A binder for this HTH arsR-type domain-containing protein faces a chemically mixed surface. The largely helical site sets leucine, valine and phenylalanine side chains among serines and charged residues, so a partner has to cover nonpolar groups while accommodating polar neighbours that would otherwise bond to water. All structures and binding effects described here are predicted by computation; none has been measured in a laboratory.

The target sequence is: MWPMSFEIPDREEIDLSLVLHALSDPQRRGIVAELALSEEPRPCGSFAPEITKSTRTHHFRVLREAGLVEQWKEGTSKMSRLRRDDIDARFPGLLDSVLAAPVVI

The starting design, a helical minibinder of 75 residues, is: SDLERFRSLLRGFLRFMDAHREQMQAIEAAAGGRPLSPEQRAEADRHERAFRRWAELYEQALRETYERIQRAAAQ

Predicted structure:
Amino acid sequence: MWPMSFEIPDREEIDLSLVLHALSDPQRRGIVAELALSEEPRPCGSFAPEITKSTRTHHFRVLREAGLVEQWKEGTSKMSRLRRDDIDARFPGLLDSVLAAPVVI
Amino acid sequence: SDLERFRSLLRGFLRFMDAHREQMQAIEAAAGGRPLSPEQRAEADRHERAFRRWAELYEQALRETYERIQRAAAQ
């Protein structure tokens, strides 16, 4: 039996305005960058340990509703992964542009 | 190219969003956790109106540029 999934938009329903809004926050961009480095799904508690649980939950909800992240439960853990294939297919080059943010000198 | 333009606009949009967040945080910090005074509220409202106008212009430019990229890829 597969773990329960949280509702997310279909690839065709992913909206550019919502994606841009979700990525307008530097903490959310940081979460996306960490997910982009991962080859495996990760538990939500492993991200951005410097922020509160409630703030992290809010950020993941925004990312999920924009279609950037999918989440599901495995046992007691809530797992997350970047919807890279869907975003790259819908908006080619967008994630690469966001993740290539300038380095602070 | 349209891709280079999109990337440039996106970086500008993200920097603009960050600058606005920092500005609103500064207004809140100046209030010291208290409710904003009428003058602080008016200042915040002016910044919010300007922000909304510029954010809409950025989003429109990004959408138009992206749509051109998608049309070219479909050919």

Each variant is compared with the parent sequence, meaning the best design so far.

Consider first p.Arg21Asn. In the binder's first helix, Arg21 forms a salt bridge with target Asp25, hydrogen-bonds to the backbone of Ser24 and lies against Asp25 and Pro26. The change is predicted to leave binding about the same. Asn21 only grazes Ser24 and Pro26, but binder Leu10, Leu14 and Tyr66 gain contacts with target Leu94, Val98 and Arg90, respectively, which may offset the loss. The parent sequence keeps Arg21.

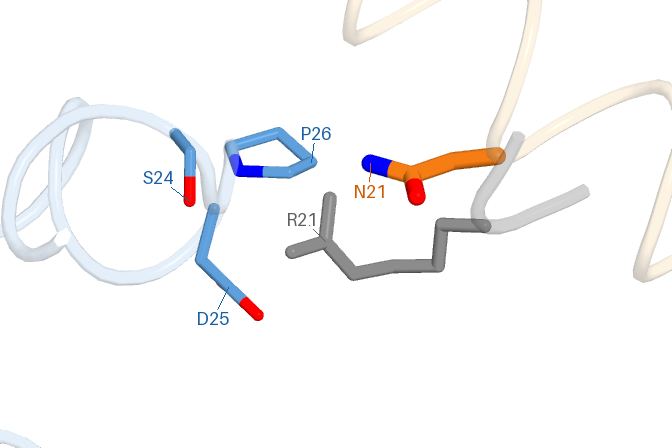
The p.Arg21Asn change beside target Ser24, Asp25 and Pro26, with the old side chain in gray, the new one in orange and target residues in blue. Only one of the repeated predictions is pictured each time, with dashes for its possible hydrogen bonds; the text follows the consensus of the predictions, so the two can differ.

In the second helix, Arg63 hydrogen-bonds to target Ser17. If the binder undergoes p.Arg63Ser, its complex with the target is expected to form about as readily. Ser63 loses the bond and only brushes target Leu16, suggesting that the bond adds little over what water can provide. The change is not retained.

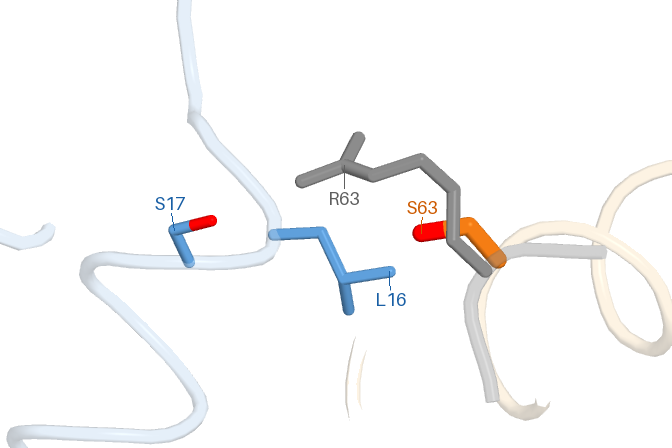
The p.Arg63Ser change with target Leu16 and Ser17.

Binder Phe13 rests against target Leu20. In the p.Phe13Met variant, predicted recognition of the target is poorer. No reliable bound arrangement emerges, so the methionine's contacts are unknown, but a flexible chain may be a poor substitute for a broad, rigid ring. Phe13 stays.

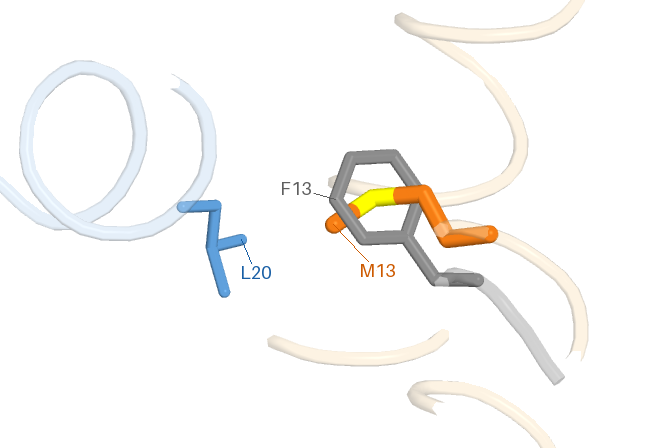
The p.Phe13Met change with target Leu20.

The p.Gln70Met change replaces a glutamine that hydrogen-bonds to the backbone of target Arg90. By computation, it probably makes little difference to binding. Met70 lies against target Pro92 instead, while binder Tyr66 loses its hydrogen bond to the backbone of target Phe91. New nonpolar contact may roughly balance the lost polar bonds, and the parent sequence stands.

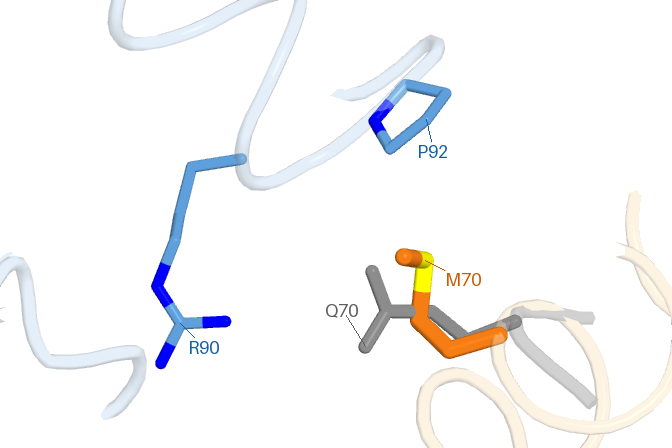
The p.Gln70Met change with target Arg90 and Pro92.

Binder Leu10 sits against target Ser97. After p.Leu10Ala, predicted affinity for the target is reduced, and the binder cannot be placed with confidence. Alanine offers only a methyl group, so a plausible cause is the loss of nonpolar bulk that seats the first helix. Leu10 is kept.

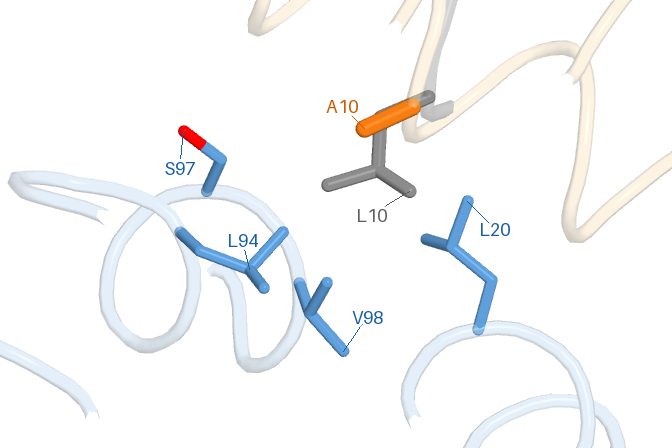
The p.Leu10Ala change with target Leu20, Leu94, Ser97 and Val98.

Consider next p.Asp18Tyr, which replaces the binder's salt-bridge partner for target Arg29. It is predicted to hurt binding, and the geometry of the complex becomes uncertain. Either the lost charge or the added bulk could be responsible, and this variant cannot separate them. The change is set aside.

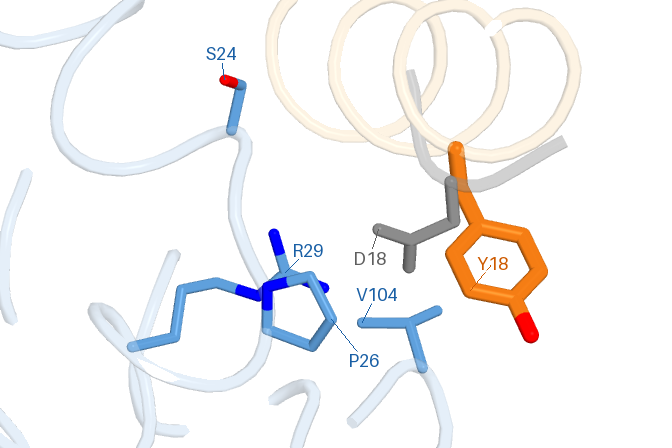
The p.Asp18Tyr change with target Ser24, Pro26, Arg29 and Val104.

Binder Leu14 also touches target Arg29, in this case through packing. If the binder undergoes p.Leu14Val, the complex is expected to form less readily. No dependable structure is available to explain this, although valine is shorter than leucine and its branching next to the backbone suits a helix less well. The parent sequence is unaltered.

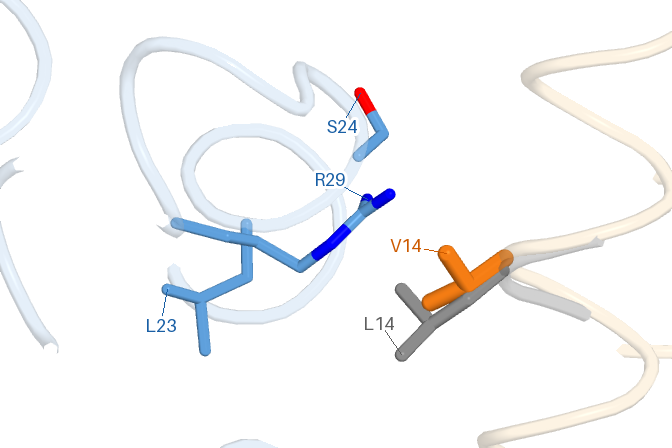
The p.Leu14Val variant laid onto the earlier design's pose, with target Leu23, Ser24 and Arg29.

Binder Met17 lies over target Ser24. In the p.Met17Glu variant, modelled recognition of the target is poorer, with no well-defined binding mode. Partly burying a carboxylate in place of a nonpolar chain would mean stripping away tightly held water, which may account for the result. Met17 remains.

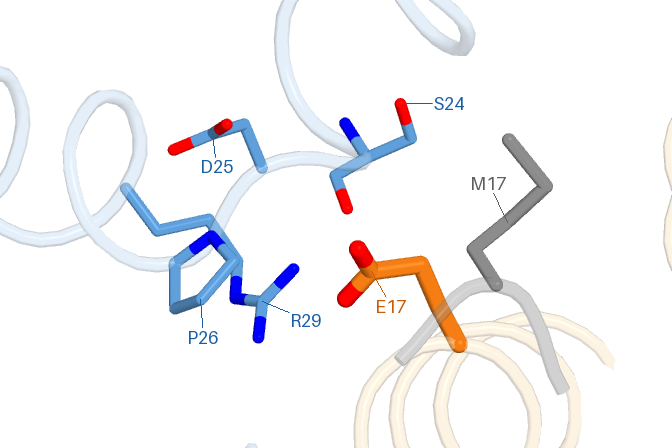
The p.Met17Glu change with target Ser24, Asp25, Pro26 and Arg29.

The p.Leu14Lys change returns to the leucine that rests on target Arg29. On the computed evidence it probably impairs binding, and the binder's placement is again unresolved. Lysine has ample length, so the likelier difficulty is a positive charge brought close to the arginine at a position suited to nonpolar packing. It is not carried forward.

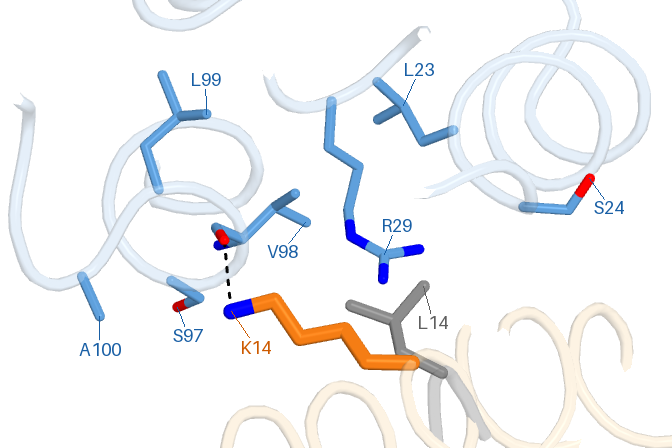
The p.Leu14Lys change with target residues including Leu23, Ser24, Arg29 and Val98.

With p.Arg63Thr, the arginine that hydrogen-bonds to target Ser17 becomes a small, branched residue. Predicted affinity afterwards is essentially unchanged. Thr63 settles against target Leu16 without that bond, reinforcing the inference that it is dispensable. The parent sequence keeps Arg63.

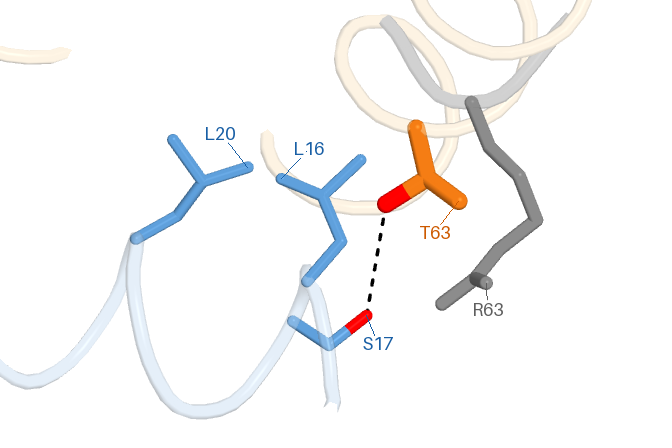
The p.Arg63Thr change with target Leu16, Ser17 and Leu20.

Consider now p.Leu14Phe, which puts an aromatic ring where leucine meets target Arg29. It is predicted to help binding. Phe14 keeps the Arg29 contact and also reaches target Leu23 and Val98. Together with the valine and lysine results, this suggests a recess that favors a large, uncharged side chain able to span its nonpolar walls. This variant becomes the parent sequence.

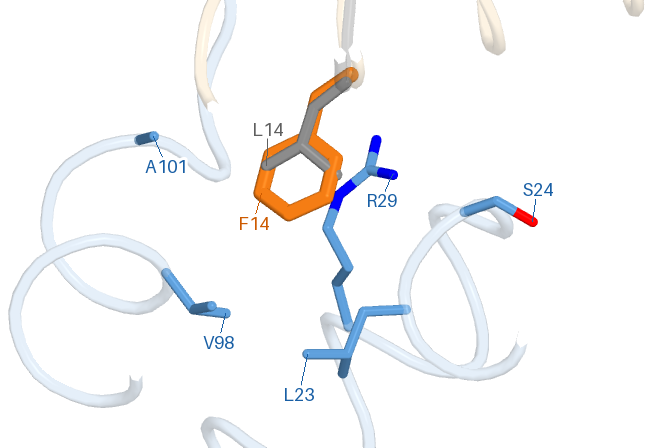
The p.Leu14Phe change with target Leu23, Ser24, Arg29, Val98 and Ala101.

His47, in the binder's second helix, makes no lasting contact with the target. If the binder undergoes p.His47Arg, the complex is expected to form about as readily. Arg47 likewise finds no consistent partner, presumably because it lies away from the interface, and it is not adopted.

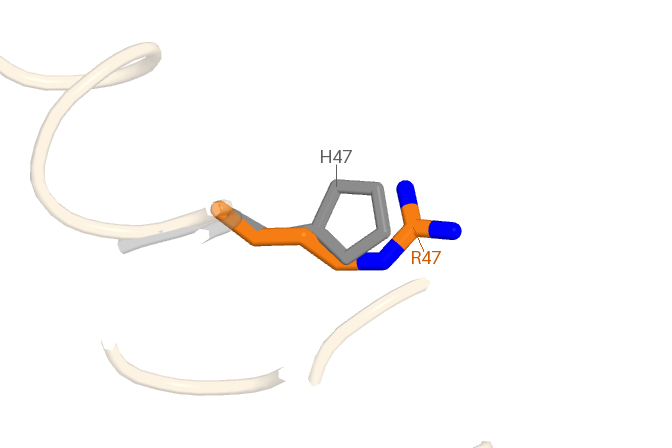
The p.His47Arg change, with no target residue near enough to be drawn.

The p.Arg63Glu variant reverses the charge of the binder residue that hydrogen-bonds to target Ser17. Predicted recognition of the target is intact, at about the same level. Glu63 lies against Leu16 and Ser17 and also bonds to the serine, whose hydroxyl can either donate or accept a hydrogen bond. Charge appears to matter little here, and Arg63 stays.

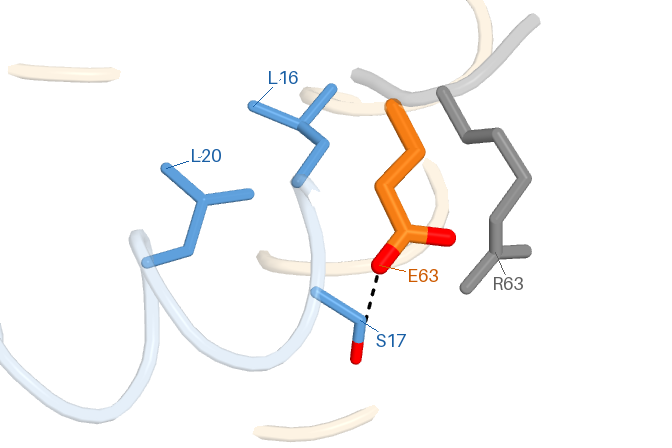
The p.Arg63Glu change with target Leu16, Ser17 and Leu20.

The p.Asp45Glu change lengthens an acidic binder residue that has no persistent target contact. In the model, it probably makes no real difference to binding. Glu45 does not engage the target either, so the extra methylene seems to have nothing to act on. The parent sequence stands.

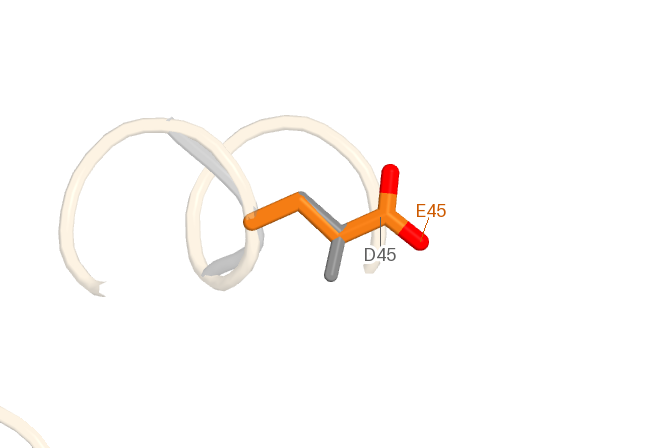
The p.Asp45Glu change, with the old binder laid onto the new pose and no target residue near enough to be drawn.

The p.Phe13Met change recurs, now alongside Phe14, again replacing the ring that rests on target Leu20. Predicted affinity afterwards is reduced. This time the complex is defined: Met13 still touches Leu20, and binder Glu59 gains a hydrogen bond to target Ser17. These contacts do not explain the decline, but the same outcome in both backgrounds suggests that the ring's shape or rigidity matters. Phe13 is retained.

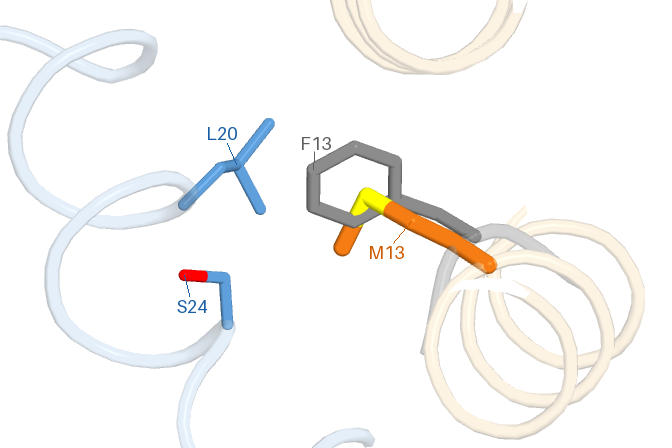
The p.Phe13Met change with target Leu20 and Ser24.

Consider p.Phe14Ile, which exchanges the ring touching target Leu23, Arg29 and Val98 for a branched aliphatic chain. It is predicted to hurt binding. Ile14 keeps Arg29 and Val98 but loses Leu23, and a new salt bridge between binder Arg63 and target Asp15 apparently fails to compensate. Position 14 seems to need reach as well as nonpolar character, and Phe14 stays.

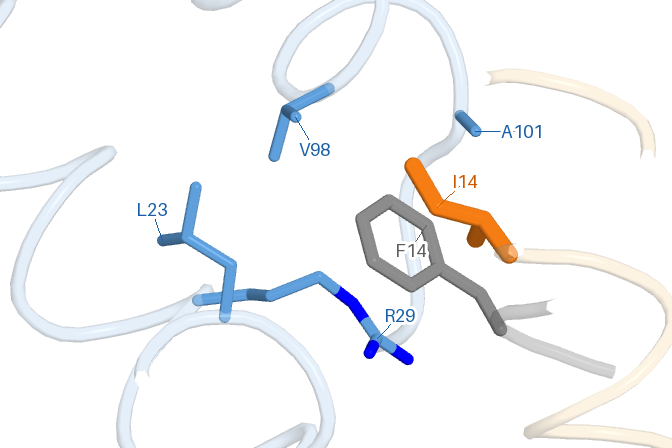
The p.Phe14Ile change with target Leu23, Arg29, Val98 and Ala101.

Glu59, in the second helix, only skims target Ser17 and Leu20. If the binder undergoes p.Glu59Leu, the complex is expected to form more readily. Leu59 packs against Leu20, and the likely benefit is that a nonpolar chain helps shield this leucine from water where a carboxylate made a poor neighbour. The change joins Phe14 in the parent sequence.

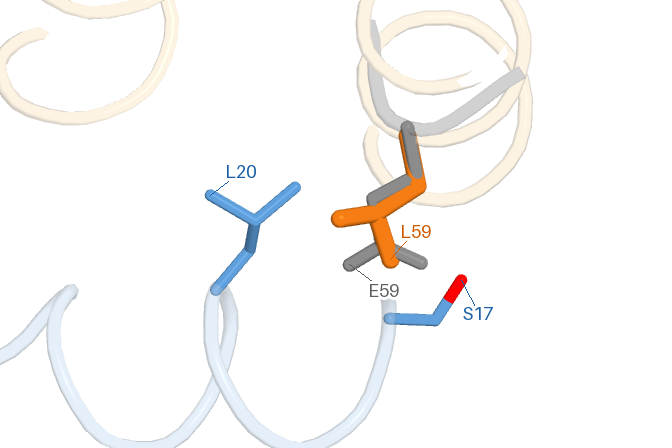
The p.Glu59Leu change with target Ser17 and Leu20.

In this parent sequence, Asp18 no longer shows its original salt bridge and makes only glancing contact with target Ser24 and Pro26. In the p.Asp18Ser variant, predicted recognition of the target is better. Ser18 hydrogen-bonds to the backbone of Ile105, the last residue of the target chain, and binder Arg11, Phe14 and Arg15 all close against that isoleucine. A small, neutral hydroxyl may admit the chain end where aspartate's charge or tyrosine's bulk would not, although tyrosine was examined in a different background. The change is kept.

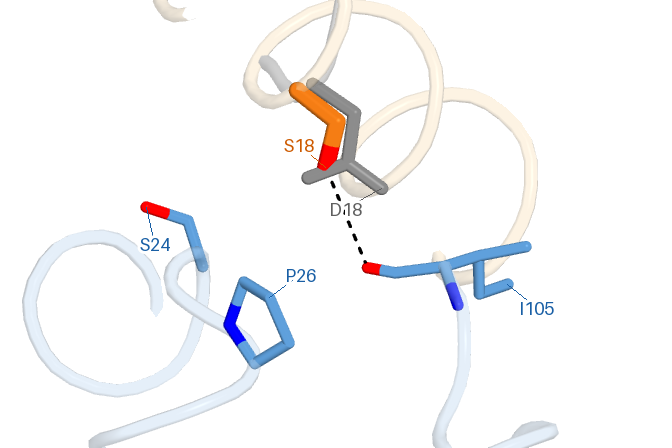
The p.Asp18Ser change with target Ser24, Pro26 and Ile105.

The best design overall is therefore p.Leu14Phe/p.Asp18Ser/p.Glu59Leu. It is predicted to bind far better than the starting design, and its interface is modelled with confidence.

Its sequence is: SDLERFRSLLRGFFRFMSAHREQMQAIEAAAGGRPLSPEQRAEADRHERAFRRWAELYLQALRETYERIQRAAAQ

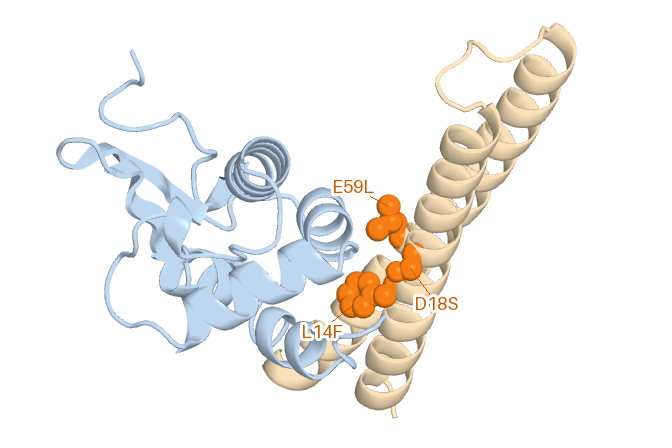
The whole final complex, with the target in pale blue, the binder in pale orange and the side chains that differ from the start as orange spheres.

The predictions favor a binder whose first helix presents a substantial nonpolar face: leucine at position 10 against target Ser97 and Val98, phenylalanine at 13 over Leu20, methionine at 17 on Ser24, and phenylalanine at 14 reaching from Leu23 and Arg29 to Val98, Ala101 and Ile105. They also favor a small hydrogen-bonding residue at 18 for the backbone of target Ile105, and leucine at 59, which joins binder Leu62 over target Leu20. Binder Tyr66 contacts target Leu16 and Phe91, although neither it nor Leu62 is varied here.

The polar contacts of binder positions 21, 63 and 70 appear replaceable, and the changes at 45 and 47, away from the target, have little predicted effect. What the predictions disfavor is a smaller side chain at 10 or 14, loss of the ring at 13, a charged residue such as lysine at 14 or glutamate at 17, and a bulky ring at 18.